Scientist: The target is acetoacetyl-CoA reductase from Pseudomonadota, and the binder is a 64-residue miniprotein.
Target sequence: MSKNALVTGAKGGIGSSITKGLVDAGYRVIATYYPSGEAKAKEWFKENNYSEDQVRLFPLDVTDAAYCQEALATLLQEEGNIDVLVNNAGITRDTTFKRMTKDQWDEVITTNLNSLFNVTQPLFAAMCERGNARIINISSVNGLKGQFGQANYSAAKAGMIGFTKAWQQKVRVLA
Starting design: SSIYQIIVYLKVGKDFFVLNFIKIDEEEEEEDEVLQLIIKLIIKYNQKKKGTIEILIKFYKIKN

The predicted pose of the binder on its target:
Amino acid sequence: MSKNALVTGAKGGIGSSITKGLVDAGYRVIATYYPSGEAKAKEWFKENNYSEDQVRLFPLDVTDAAYCQEALATLLQEEGNIDVLVNNAGITRDTTFKRMTKDQWDEVITTNLNSLFNVTQPLFAAMCERGNARIINISSVNGLKGQFGQANYSAAKAGMIGFTKAWQQKVRVLA
Amino acid sequence: SSIYQIIVYLKVGKDFFVLNFIKIDEEEEEEDEVLQLIIKLIIKYNQKKKGTIEILIKFYKIKN
């Protein structure tokens, strides 16, 4: 029985470390990349000396819910299971609020916050049915950067916290 | 299967991470091999910056 992991934003920084570590622990990793980044993803794959048995490059636009629904339904059919989901995709578009464009706002919100729903929701029922599954939502907060010039990033972060707290309303708290 | 939530607040130097770890399993345990691996990898990636490591872990059981 294969152990499959899906890592969003696998190529960049911490995502590369997570992917390598999961491969070393015996996981087959589905490493996602934004569709326009295919050439860089293939270069990254080659640079890391992965085999196709270890890593599957998978184009996924985490900002597009309909795209995610169809792509992930197909992925489940082909791979059979996802035992570990790592939601790591995230970007910054830092600027002052006065200068912030609609695109800079939307890109951060859709990538950092909406992706949690878009990627997790299509997989969740299957992961619950199979059991023995893990979902890890990674949020990076640079203290000083999160206060000034990052209204978009801070809003996405607060949304993630609110999402987490909504789940907690139905649980016993252990300290 | 039951759903458990583990929230990890991890500070490595000046970098701060919040991990929302959701475990779909039959056993209620605070320790998890996947969680430990992910924490270790984040620390390793960030320790080139040479800083303190602070970890706070909160465990919650979520009813299905």
The structures and the binding changes we discuss are a computational model's predictions, not observations. The first swap is phenylalanine 16 to isoleucine, in the binder's second strand. Phe16 rests against the target's Val141 and shares a backbone-to-backbone hydrogen bond with it. What happens?

Colleague: The swap is predicted to leave binding about unchanged, so the starting design stays the working design. Ile16 keeps the backbone bond but loses the side-chain contact with Val141. Probably the aromatic ring adds little here.

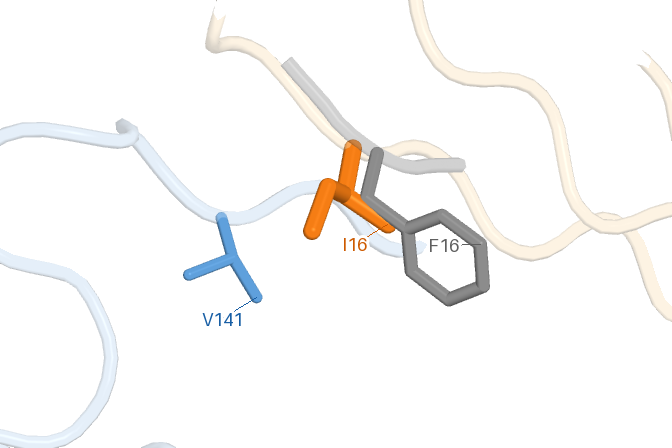
Phenylalanine 16 to isoleucine, with the old side chain in gray, the new one in orange and the target's Val141 in blue. Throughout, dashed lines are the polar contacts of just the one model drawn; a bond that most other predictions lack is treated as absent in the text.

Scientist: The next round makes two swaps in the starting design: phenylalanine 16 to lysine, and tyrosine 45 to lysine. Tyr45 sits in the binder's helix, against the target's Gly13, Ile14 and Ser17. Does the pair help?

Colleague: Yes, together they are predicted to strengthen binding, and both are carried forward. Lys16 keeps the backbone bond to Val141, while Lys45 touches only Ile14. Contacts are lost, not gained, so they don't explain the improvement, and nothing here separates the two swaps.

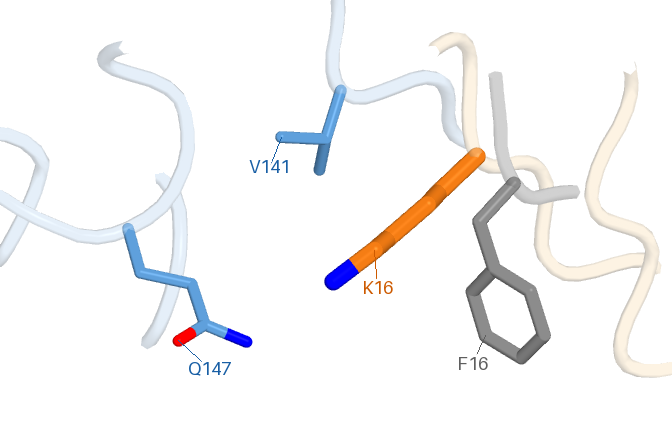
Phenylalanine 16 to lysine, near the target's Val141 and Gln147.

Scientist: Now isoleucine 3 to tryptophan, in the first strand. Ile3 only grazes the target's Phe124. Could a bigger aromatic side chain do more?

Colleague: Binding is predicted to weaken greatly, so Ile3 stays. Trp3 does lie against both Phe124 and Cys128. Elsewhere, though, the binder's Asp25 loses its salt bridge with the target's Arg134, and Glu26 forms one instead. Tryptophan's bulk may be costly to fit, whatever it touches.

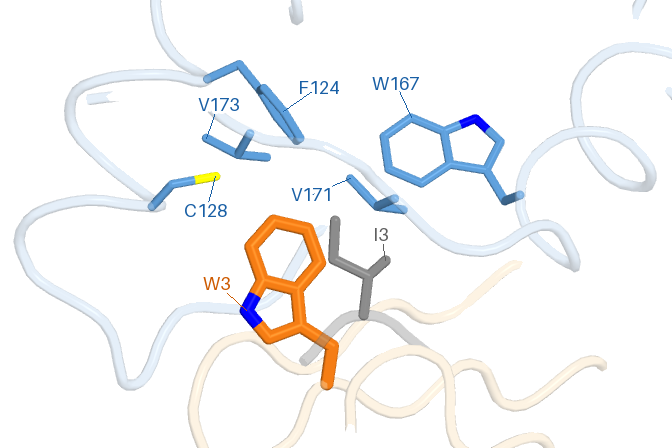
Isoleucine 3 to tryptophan, beside the target's Phe124, Cys128 and Trp167.

Scientist: The next round pairs isoleucine 7 to tryptophan with aspartate 32 to glutamate. In the working design, Ile7, in the first strand, has no steady target contact. Asp32, in a loop, lies against the target's Arg134 and forms a salt bridge with it.

Colleague: The pair is predicted to weaken binding by a wide margin, and neither swap is kept. Trp7 reaches the target's Ile161, Thr164 and Lys165, and Glu32 still holds the salt bridge. The contacts look respectable, so they don't account for the drop, and we can't tell which swap is to blame.

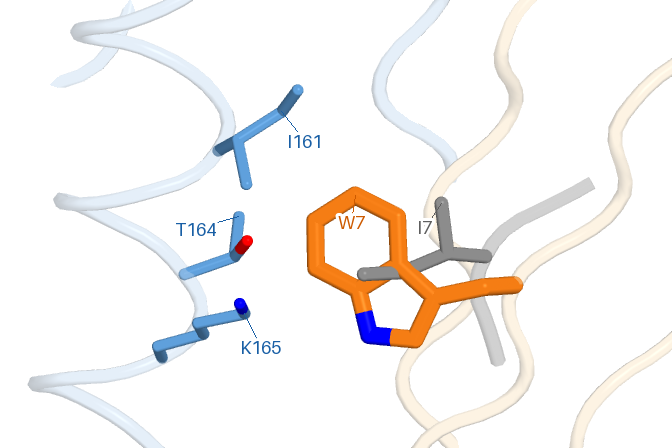
Isoleucine 7 to tryptophan, with the target's Ile161, Thr164 and Lys165.

Scientist: What about asparagine 20 to glutamine, in the second strand? Asn20 shares a backbone-to-backbone hydrogen bond with the target's Asn137. Glutamine is the same kind of side chain, one carbon longer.

Colleague: No real change in binding is predicted, and Asn20 stays. Gln20 keeps the backbone bond, adds hydrogen bonds to Asn137 and Thr164, and touches Phe163. Extra polar contacts can be offset by the cost of drawing those groups out of water, which may be why they bring no gain.

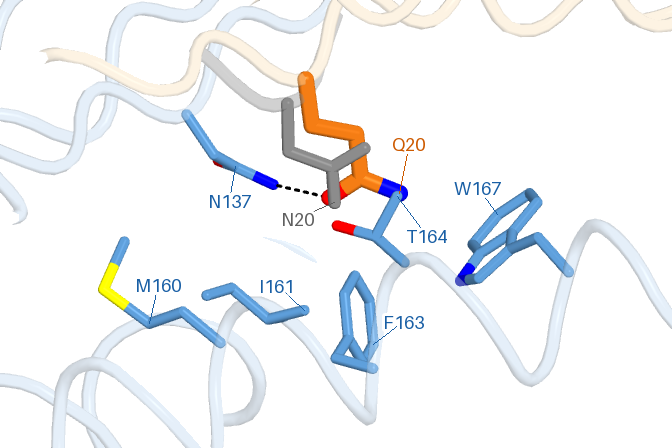
Asparagine 20 to glutamine, near the target's Asn137, Phe163 and Thr164.

Scientist: Then asparagine 46 to arginine, in the helix. Asn46 has no steady contact with the target.

Colleague: This one, too, is predicted to leave binding about where it was, and the working design keeps Asn46. Arg46 finds no steady partner either, which fits a position that matters little to the interface.

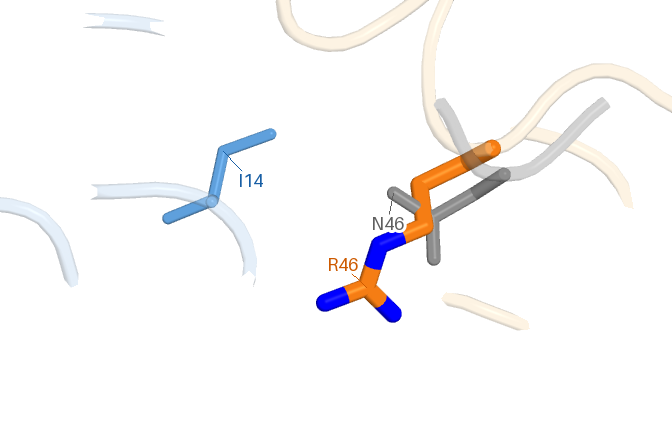
Asparagine 46 to arginine, with the target's Ile14.

Scientist: Back to the loop, with aspartate 32 to asparagine alone. The two side chains are close in size, but asparagine has no charge. Asp32 still holds its salt bridge with the target's Arg134.

Colleague: A large weakening of binding is predicted, so the aspartate stays. Asn32 has no steady target contact. The binder's Glu30 picks up a salt bridge with Arg134, and Ser1 gains a hydrogen bond to the backbone of Cys128, yet neither makes up the loss. The likely reason is the missing negative charge opposite Arg134.

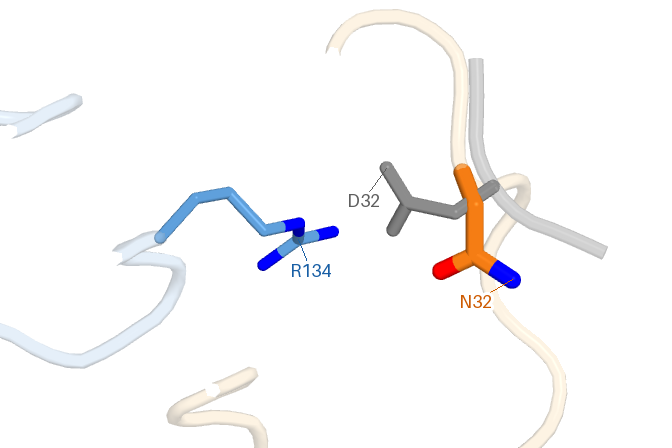
Aspartate 32 to asparagine, facing the target's Arg134.

Scientist: Next come isoleucine 22 to threonine and isoleucine 62 to valine. Ile22, in the second strand, pairs backbone to backbone with the target's Ile135 and also rests against Ile135 and Trp167. Ile62, in the third strand, just brushes Trp167 and Gln169.

Colleague: Together they are predicted to weaken binding, and both are dropped. Thr22 keeps the backbone bond but loses the side-chain contacts, while Val62 now sits against Trp167. Threonine is smaller and more polar than isoleucine, so it may suit Trp167 less well, though the round doesn't isolate it.

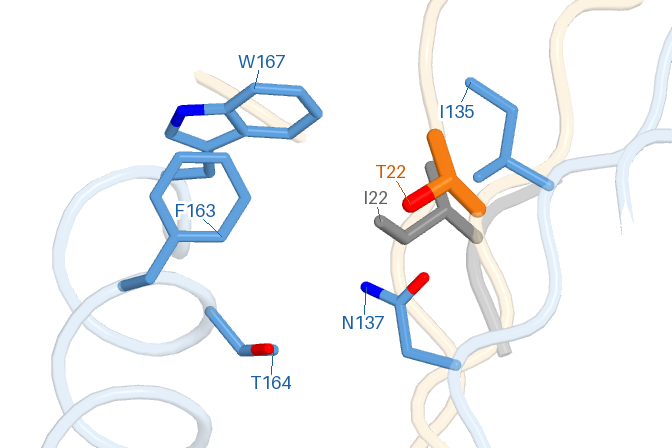
Isoleucine 22 to threonine, near the target's Ile135 and Trp167.

Scientist: Position 16 again, now lysine to histidine. Lys16's one steady contact is the backbone bond to the target's Val141.

Colleague: Binding is predicted to stay about the same, so Lys16 remains. His16 keeps that bond, touches Val141 with its side chain, and its backbone also bonds to Asn142. The side chain here seems to have little influence as long as the backbone pairing holds.

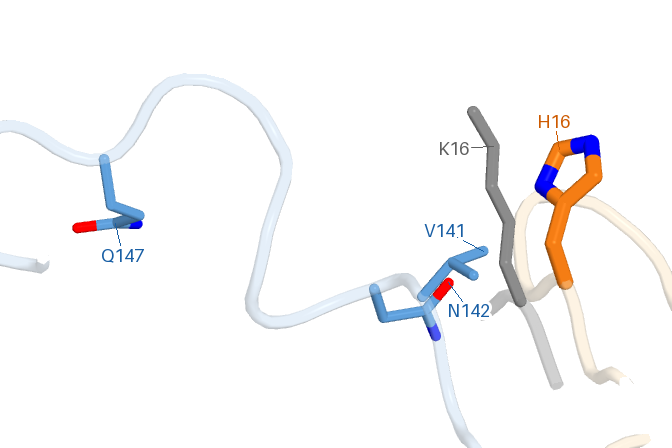
Lysine 16 to histidine, beside the target's Val141, Asn142 and Gln147.

Scientist: This round combines isoleucine 38 to tryptophan, in the helix, with lysine 61 to glutamate, in the third strand. Ile38 lies against the target's Ile18. Lys61 makes only slight contact with Gln169, Lys170 and Val171.

Colleague: The two together are predicted to weaken binding severely, and neither goes forward. The model can't place either new residue with confidence, so there are no new contacts to read. Tryptophan may be too large for the space Ile38 fills, but the glutamate could equally be at fault.

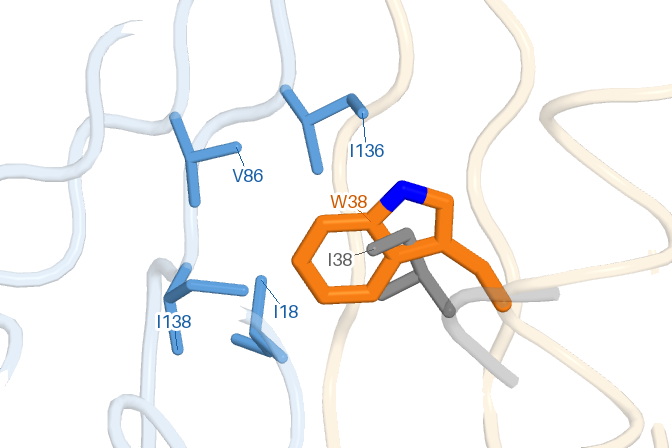
Isoleucine 38 to tryptophan, near the target's Ile18, Ile136 and Ile138.

Scientist: Then two neighbors in the third strand: tyrosine 60 to aspartate and lysine 61 to aspartate. Tyr60 rests on the target's Val171, and Lys61 has the same slight contacts as before. With Lys170 close by, might acids help?

Colleague: They are predicted to weaken binding greatly, and the working design is unchanged. Again, neither new residue has a reliable position. One plausible cost is trading Tyr60's ring for a small charged group beside a greasy valine, but the pair can't be split.

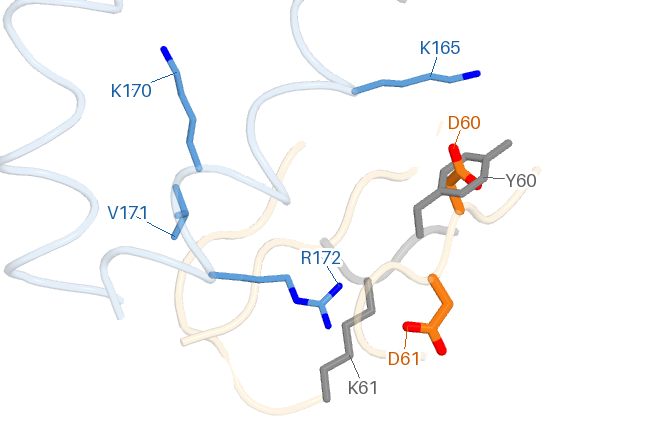
Tyrosine 60 and lysine 61 to aspartate, near the target's Lys170, Val171 and Arg172.

Scientist: In the second strand, lysine 23 becomes arginine and isoleucine 24 becomes valine. Lys23 lies along the target's Arg134 despite their like charges. Ile24 touches Met127, Cys128 and Ala133, and bonds through its backbone to Asn132 and Ala133.

Colleague: A steep loss of binding is predicted, so both originals stay. Arg23 sits against Arg134 just as lysine did. Val24 keeps its backbone bonds and Cys128, gains Gly131, and loses Met127 and Ala133. Valine's smaller size may leave that spot less well filled, though the arginine isn't ruled out.

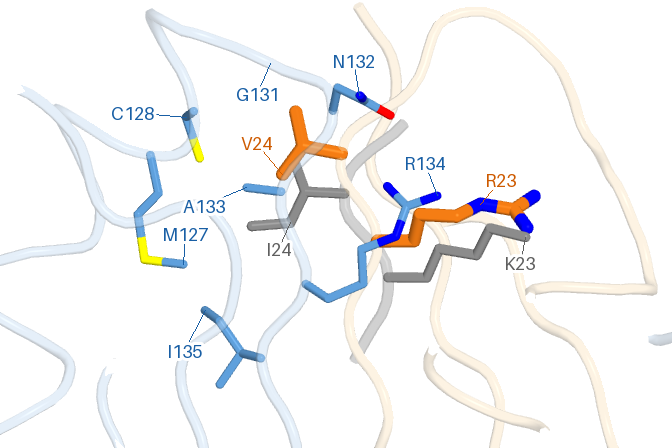
Lysine 23 to arginine and isoleucine 24 to valine, near the target's Met127, Cys128 and Arg134.

Scientist: Position 24 returns, this time isoleucine to alanine, along with isoleucine 57 to alanine in the third strand. Ile57 has no steady target contact.

Colleague: This pair is also predicted to weaken binding, though less than the previous round, and it isn't kept. Ala24 holds only the backbone bonds to Asn132 and Ala133, and Ala57 still touches nothing steadily. Lost side-chain packing at 24 is a reasonable suspect, but size alone can't explain why this round falls less far than the one with valine.

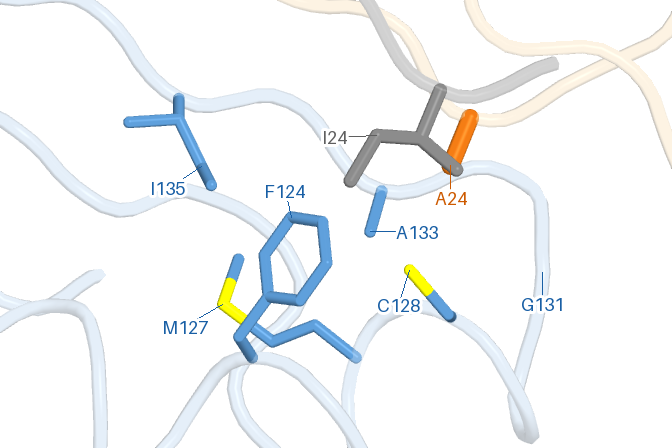
Isoleucine 24 to alanine, by the target's Met127, Cys128 and Ala133.

Scientist: Lysine 16 to methionine swaps a charged chain for a greasy one. The backbone bond to the target's Val141 is still what Lys16 contributes.

Colleague: It is predicted to make little difference to binding, and lysine stays. Met16 keeps the bond and adds side-chain contact with Val141, while Tyr60 loses its contact with Val171. Charge seems not to be decisive at this position.

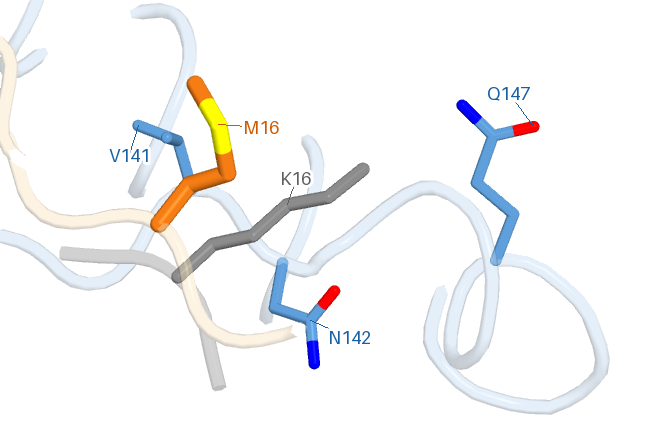
Lysine 16 to methionine, near the target's Val141, Asn142 and Gln147.

Scientist: Now phenylalanine 17 to leucine, in the second strand, with isoleucine 62 to leucine in the third. Phe17 sits against the target's Ser140, and Ile62 brushes Trp167 and Gln169.

Colleague: The combination is predicted to weaken binding, so the working design keeps both residues. Leu17 touches Ser140 and Val141, and Leu62 moves to Gln168. Tyr60 loses Val171, but it did so in the last round at no clear cost. The contacts don't explain this result.

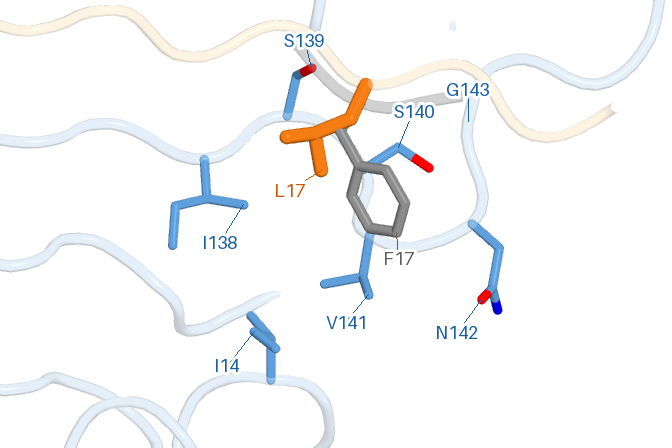
Phenylalanine 17 to leucine, beside the target's Ser140 and Val141.

Scientist: In the helix, lysine 45 to arginine keeps the positive charge. Lys45 touches the target's Ile14.

Colleague: Binding is predicted to hold about level, and Lys45 stays. Arg45 touches Ile14 as well. With charge and contact both preserved, a similar result is unsurprising.

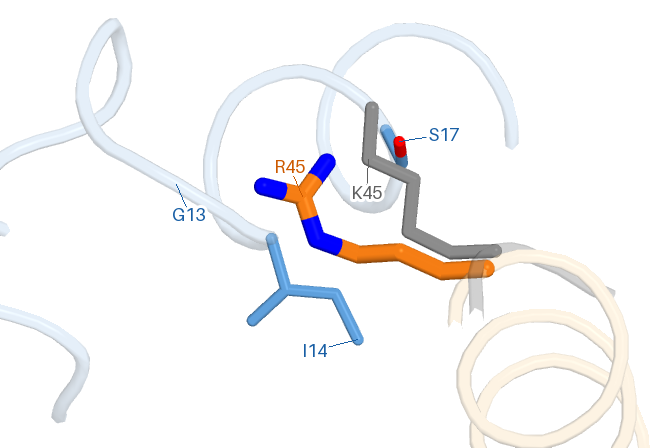
Lysine 45 to arginine, near the target's Gly13, Ile14 and Ser17.

Scientist: And leucine 19 to isoleucine, in the second strand? Leu19 has only light contact with the target's Asn137 and Ile138, and the two side chains are equal in size.

Colleague: This swap is predicted to strengthen binding, and it is carried forward. Ile19 has light contact with Ile136, Asn137 and Ile138, and the binder's Ile38 now rests against Ile138. That added greasy contact may help, but the change is too small to explain the gain with certainty.

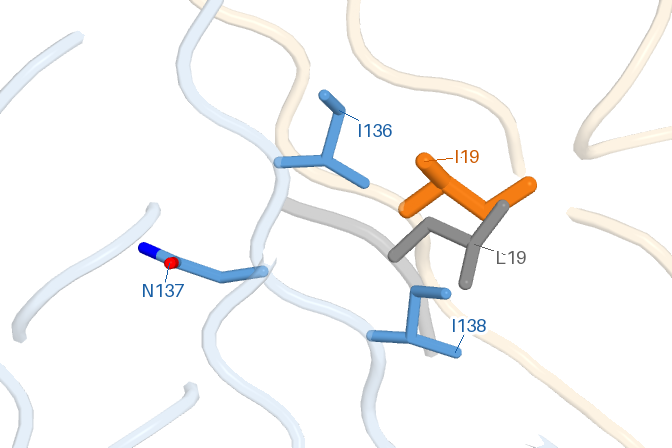
Leucine 19 to isoleucine, near the target's Ile136, Asn137 and Ile138.

Scientist: Where does the working design end up?

Colleague: It is the best of the series, with lysine at 16 and 45 and isoleucine at 19. Its binding is predicted to be far stronger than the starting design's.
Final design: SSIYQIIVYLKVGKDKFVINFIKIDEEEEEEDEVLQLIIKLIIKKNQKKKGTIEILIKFYKIKN

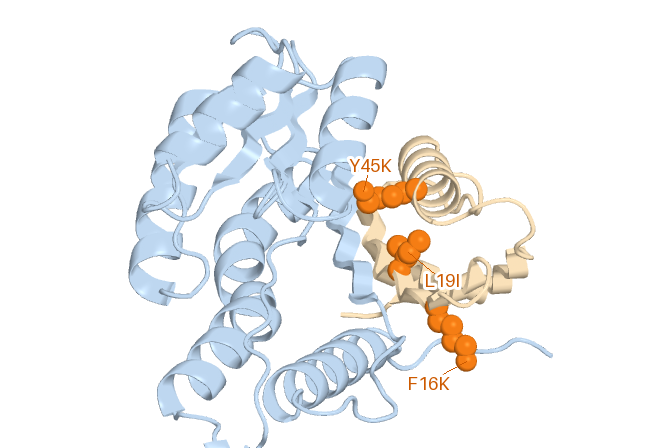
The whole final complex, with the target in pale blue, the binder in pale orange and the side chains that differ from the start as orange spheres.

Scientist: So what does this target want from a binder?

Colleague: The predictions favor a second strand that pairs, backbone to backbone, with the target's stretch from Asn132 to Val141. Within it, position 24 looks best as isoleucine, since the rounds with valine and alanine both lose, though each carried a second swap. Position 19 prefers isoleucine to leucine. Position 16 is forgiving, and 20 accepts glutamine as readily as asparagine.

Scientist: And outside that strand?

Colleague: Keep a negative charge at 32 to face Arg134; removing it alone is costly. Keep isoleucine at 3, where tryptophan alone does badly. In the helix, 45 takes lysine or arginine equally well, and 46 hardly matters. Be wary of tryptophan at 7 or 38, and of acids at 60 and 61. Greasy residues at 17, 22 and 62 also seem worth keeping. Those last cautions rest on paired swaps, so they are leads, not rules.